Maltose O-acetyltransferase presents a mixed surface at this site: aromatic and aliphatic side chains lie among charged groups and exposed stretches of backbone. A binder must cover the nonpolar parts while supplying partners for the polar groups from which it displaces water. The candidate here is a helical minibinder of 64 residues. All structures and binding effects are computed from modelled interfaces, and none is measured.

Target sequence: MTTAILKQALAGETLQFTDPRFAEITKISQQNSRIRFDLNGHDHTPTEVIQLITQMTKQPVSATNSINPPFYSDFGRHIFMGENIFINQQCFFVDLGGIYIADHVLIGPRVTILTVNHQEQPALRRNVVCKAVHIQQGAWLGANVTILPGVTVGANAIVGAGALVTKDVPANTIVGGVPAKPIRQIKTS

Starting binder: SYSYEDYRREYGGLSREEFEEMAREFRKFARRARRGYRALGFSEEDIEELIERMRRRYFRPARR

The binder meets the target mainly through its second and third helices and the loops that follow them. Each mutant is made from, and compared with, the parent sequence, meaning the best binder design up to that point.

## Mutant 1: R53E

Probably, R53E leaves the binder holding the target far less tightly, according to the prediction. In the parent sequence, R53 on helix 3 rests against target A11 and hydrogen-bonds to its backbone. The mutant cannot be placed reliably on the target, so its contacts are unknown. Glutamate is shorter, opposite in charge and unable to donate a hydrogen bond to a backbone carbonyl, any of which could explain the loss. R53 stays.

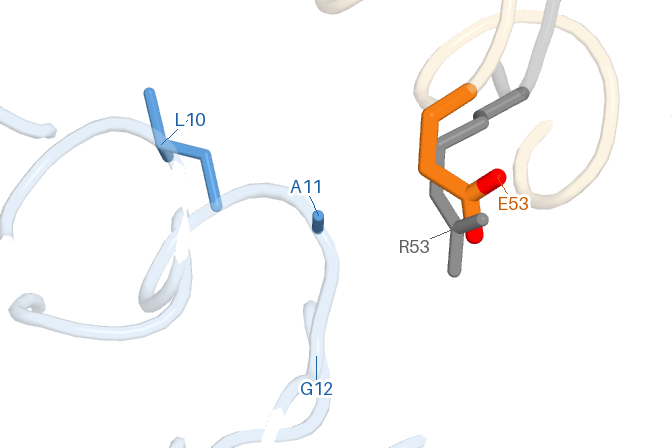
R53E is shown beside target L10, A11 and G12, with the old side chain gray, the new one orange and the target residues blue. Each close-up shows one of several predicted models, with close polar atoms joined by dashes; the text follows the consensus of the predictions, so the two can differ.

## Mutant 2: M54Q

Taken on its own, M54Q appears to favor binding in the model. The methionine, on helix 3, lies against target Y100 and H134. Glutamine keeps both contacts and adds a hydrogen bond to the histidine. An amide of similar length plausibly suits these rings because both carry polar atoms. Binder F29 also shifts its contacts, so the new bond may not be the whole explanation. M54Q enters the parent sequence.

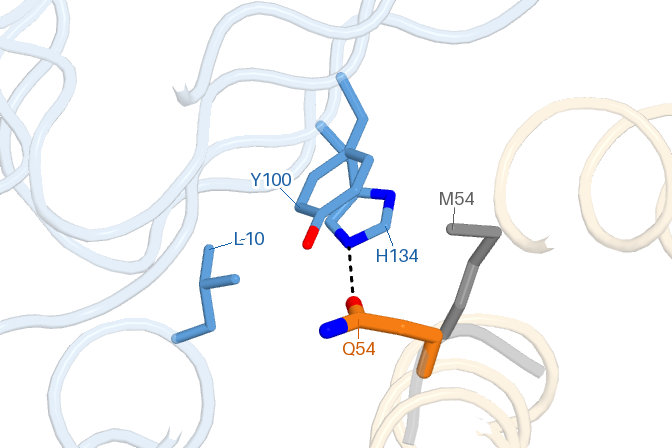
M54Q is shown with target L10, Y100 and H134.

## Mutant 3: L50I

The binder bearing L50I is predicted to engage the target far less tightly than the parent sequence does. Binder L50 nestles against L10 and A11 on a target helix, whereas the mutant yields no trustworthy bound arrangement. The two side chains are isomers, which points to shape as the cause: isoleucine branches closer to the backbone and may fit this surface poorly. The edit is discarded.

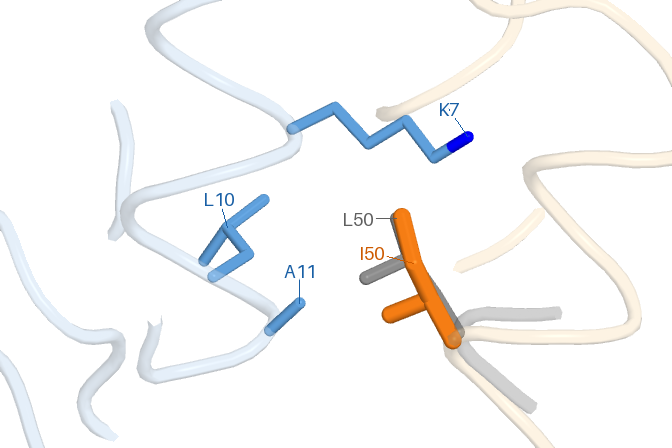
L50I is shown with target K7, L10 and A11.

## Mutant 4: M22K, E25H, A33I, L40Q

The combination of M22K, E25H, A33I and L40Q is worth a look, because it improves predicted binding. All four lie on helix 2. Where alanine has no lasting contact, I33 reaches target F80 and Y100. Binder L40 leans on target Q59, R77 and F80, while Q40 stays against target R77 and hydrogen-bonds to the backbone there and at T57. Binder H25 keeps the contact with target Q137, and the new K22 only grazes target Q136.

Added nonpolar burial and backbone hydrogen bonds are both reasonable explanations, but no single edit can be credited. All four are carried forward.

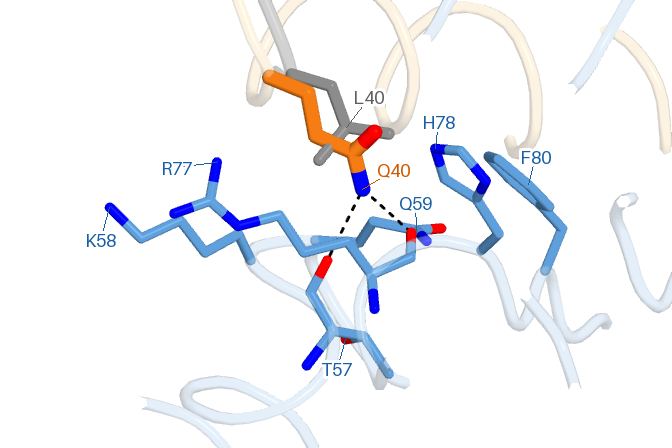
L40Q is shown with target T57, K58, Q59, R77, H78 and F80.

## Mutant 5: R63T

R63T is expected to leave the binder holding the target about as tightly as before. In the binder's tail, the backbone of R63 hydrogen-bonds to target D168, and threonine makes no persistent contact. That bond seems to contribute little, perhaps because the chain end is mobile. The parent sequence is unchanged.

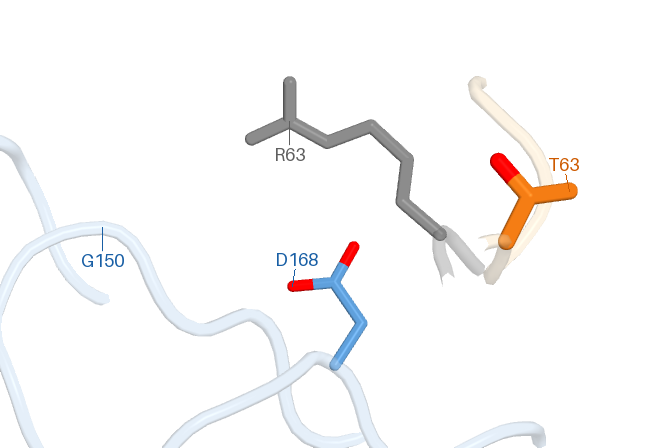
R63T is shown with target G150 and D168.

## Mutant 6: Y11S, E45K, L50I

Taken together, Y11S, E45K and L50I appear to disfavor binding in the model. Binder positions 11 and 45 have no regular contact before or after. Leucine at 50 fits against target K7, L10 and A11, but isoleucine only brushes target L10 and Y100, and binder R53 loses its hydrogen bond to the target backbone. This agrees with the poor fit inferred from mutant 3, although the contacts do not explain why the loss is smaller here. None of the edits is kept.

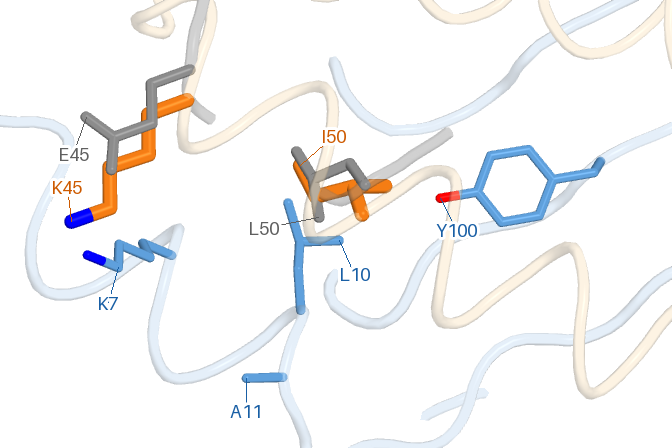
L50I and E45K are shown with target K7, L10, A11 and Y100.

## Mutant 7: R8L

The binder bearing R8L is predicted to engage the target about as tightly as the parent sequence does. Position 8 is on helix 1, where neither arginine nor leucine holds a contact with the target, so an unchanged result is unsurprising. R8 is retained.

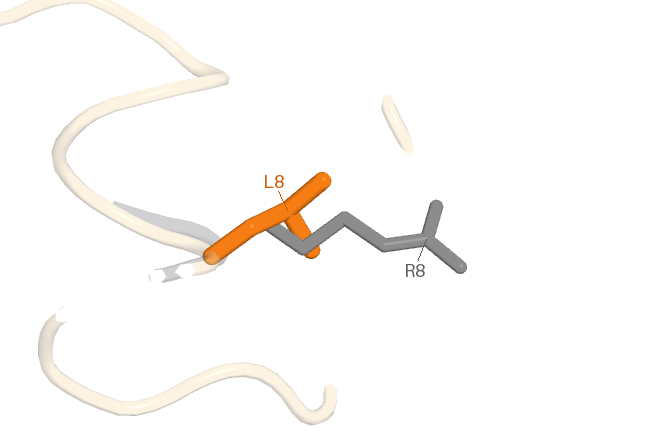
R8L is shown with no target residue near enough to be drawn.

## Mutant 8: F29T, A39H, R63E

The set F29T, A39H and R63E deserves a look, because it impairs predicted binding. The ring of binder F29, on helix 2, spreads over target M81, G82, Y100, I101 and A102, and the small, polar threonine loses this whole patch. Binder H39 settles against target P60, which alanine only skims. Binder E63 gives up the backbone bond to target D168 and scarcely reaches target P170. Loss of the ring is the likeliest cause, though it is not isolated here. The set is discarded.

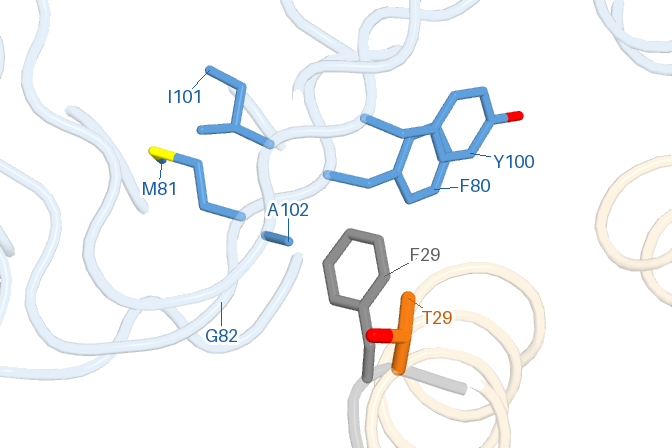
F29T is shown with target F80, M81, G82, Y100, I101 and A102.

## Mutant 9: F29L, Y37L, R53A

Probably, F29L, Y37L and R53A leave the binder less tightly bound, as modelled. Leucine at 29 touches only target F80 in place of the broad patch under phenylalanine. Leucine at 37 also touches target F80, but lacks the tyrosine's contact with target L10 and hydrogen bond to target Y100. Alanine at 53 loses hold of target A11. Both interface helices thus give up contacts, and the cost cannot be divided among the edits. The parent sequence stands.

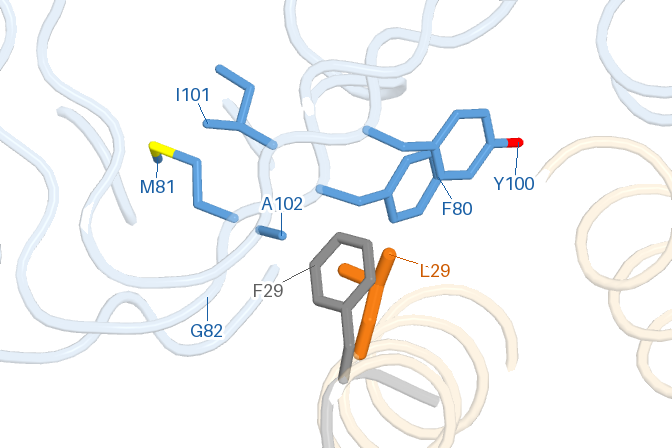
F29L is shown with target F80, M81, G82, Y100, I101 and A102.

## Mutant 10: H25E, F29M, R57Q

As a group, H25E, F29M and R57Q appear roughly neutral for computed binding. Methionine at 29 covers target F80, Y100, I101 and A102, suggesting that a long, flexible nonpolar chain can do much of the ring's work. Glutamine at 57 preserves arginine's hydrogen bonds to target T152 and the backbone of A132 and G150, though not to that of V151. Glutamate at 25 still meets target Q137 but sits near the like charge of target D103. The edits may each be tolerated, or their effects may cancel. None is adopted.

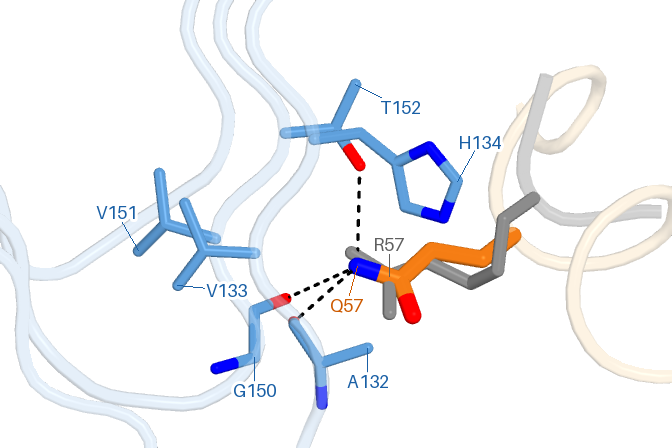
R57Q is shown with target A132, V133, H134, G150, V151 and T152.

## Mutant 11: R60A

The binder bearing R60A is expected to engage the target less tightly than the parent sequence does. From the loop after helix 3, R60 forms a salt bridge with target D168 and a hydrogen bond to the backbone of target G150. Alanine makes neither, which probably accounts for the loss. R60 stays.

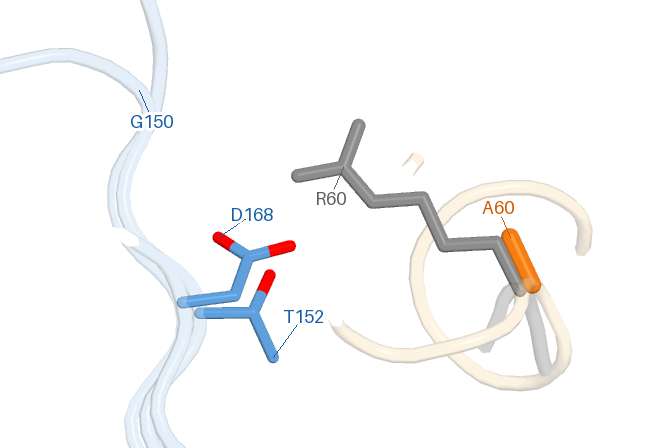
R60A is shown with target G150, T152 and D168.

## Mutant 12: R32Y, D46E, R60Y

The combination of R32Y, D46E and R60Y is worth a look, because it weakens predicted binding. Each edit removes a salt bridge. Tyrosine at 32 offers target E83 a hydrogen bond but no positive charge. Glutamate at 46 still lies against target K7 but, despite its charge, no longer pairs with it. Tyrosine at 60 loses target D168 and G150, as alanine does, so that edit could explain at least part of the decline. All three are dropped.

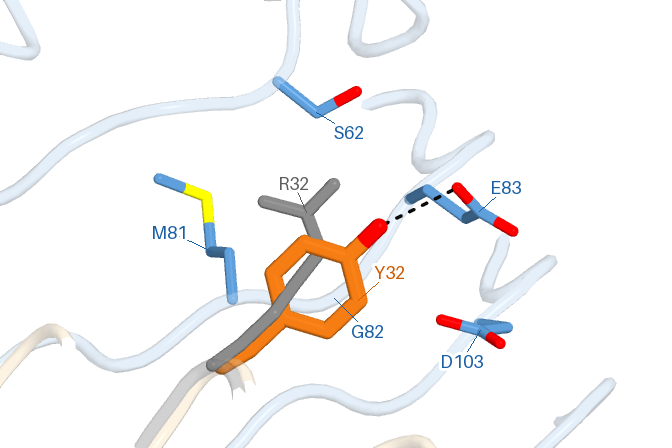
R32Y is shown with target S62, M81, G82, E83 and D103.

## Mutant 13: R32E, D46L, R64F

R32E, D46L and R64F are predicted to leave the binder holding the target far less tightly. Glutamate at 32 turns a salt bridge with target E83 into a meeting of like charges, and leucine at 46 touches target K7 without balancing its charge. At the binder's end, where arginine only grazes target K167, F64 gains a broad contact that includes target V169, P170, V175 and P182. That new surface evidently does not rescue the mutant, perhaps because the electrostatic cost is greater. The edits are rejected.

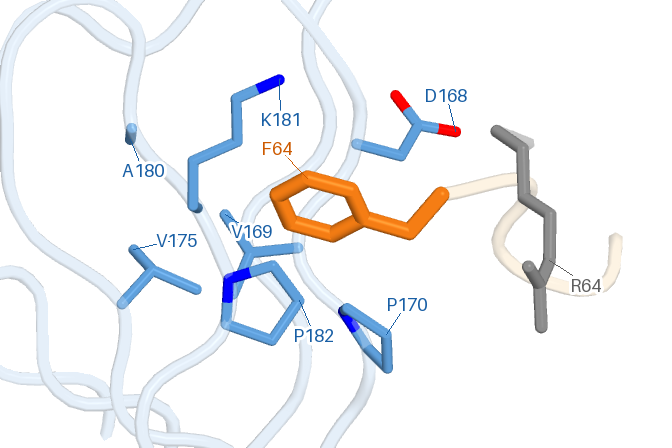
R64F is shown with target D168, V169, P170, V175, A180, K181 and P182.

## Mutant 14: F26W, R35E, Y37L

Taken together, F26W, R35E and Y37L appear to favor binding in the model. On helix 2, position 26 has no lasting target contact with either ring, and position 35 only brushes target P60 with either charge. Leucine at 37 stays against target F80 but gives up target L10, and binder positions 37 and 54 both lose hydrogen bonds to target Y100. These contacts do not explain the gain. The result does suggest that the loss in mutant 9 owes more to F29L or R53A than to Y37L. F26W, R35E and Y37L enter the parent sequence.

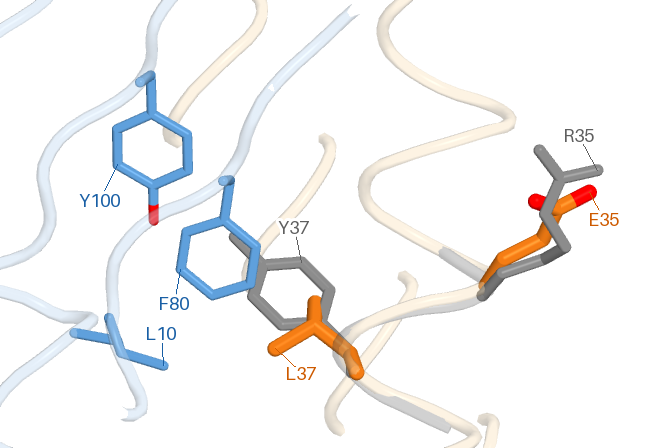
Y37L and R35E are shown with target L10, F80 and Y100.

## Mutant 15: Y11S, G13N, F29L, E52D

The binder bearing Y11S, G13N, F29L and E52D is predicted to engage the target less tightly than the parent sequence does. Of these positions, only 29 is in regular contact. Phenylalanine there spans target F80 through G82 and Y100 through A102, of which leucine retains just M81 and A102. Reduced coverage is the probable cause, consistent with the losses in mutants 8 and 9 and the apparent tolerance of the longer methionine. The other edits could still act through the binder's fold. None is kept.

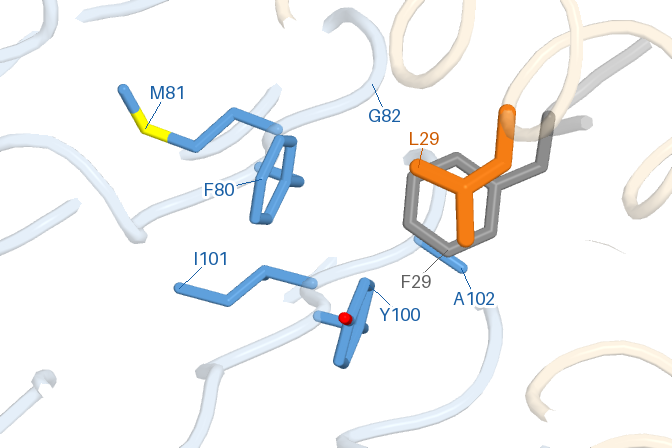
F29L is shown with target F80, M81, G82, Y100, I101 and A102.

## The resulting design

The best design overall is mutant 14, which is predicted to bind far better than the starting binder. It carries M22K, E25H, F26W, A33I, R35E, Y37L, L40Q and M54Q.

Final sequence: SYSYEDYRREYGGLSREEFEEKARHWRKFARRIREGLRAQGFSEEDIEELIERQRRRYFRPARR

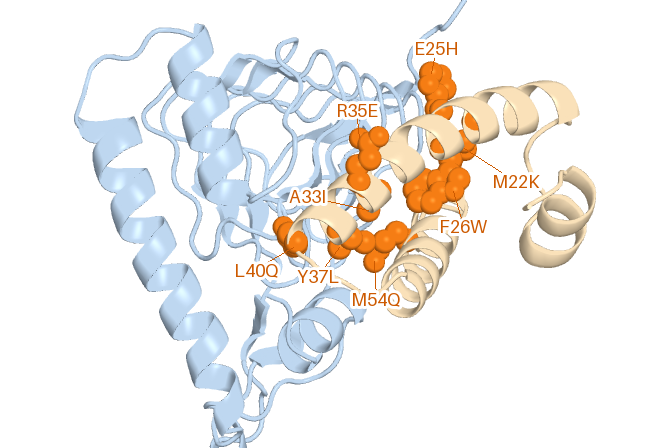
The whole final complex is shown with the target pale blue, the binder pale orange and the side chains that differ from the start as orange spheres.

The predictions favor a binder with closely fitted nonpolar side chains. Position 29 calls for broad coverage of the target strands around F80 and Y100, supplied by phenylalanine or perhaps methionine, and position 50 calls for leucine against target L10 and A11. Binder I33 and L37 on target F80, and binder Q40 against the target backbone, belong to favored combinations, although their separate contributions are unknown.

Among polar groups, single edits support binder R53 for the backbone of target A11, binder Q54 for target H134, and binder R60 for target G150 and D168. Grouped edits suggest keeping arginine at 32 opposite target E83, aspartate at 46 opposite target K7, and a long hydrogen-bond donor at 57. The predictions argue against isoleucine at 50, threonine or leucine at 29, negative charge at 53 and probably at 32, and trading the salt bridges at 32, 46 and 60 for uncharged side chains.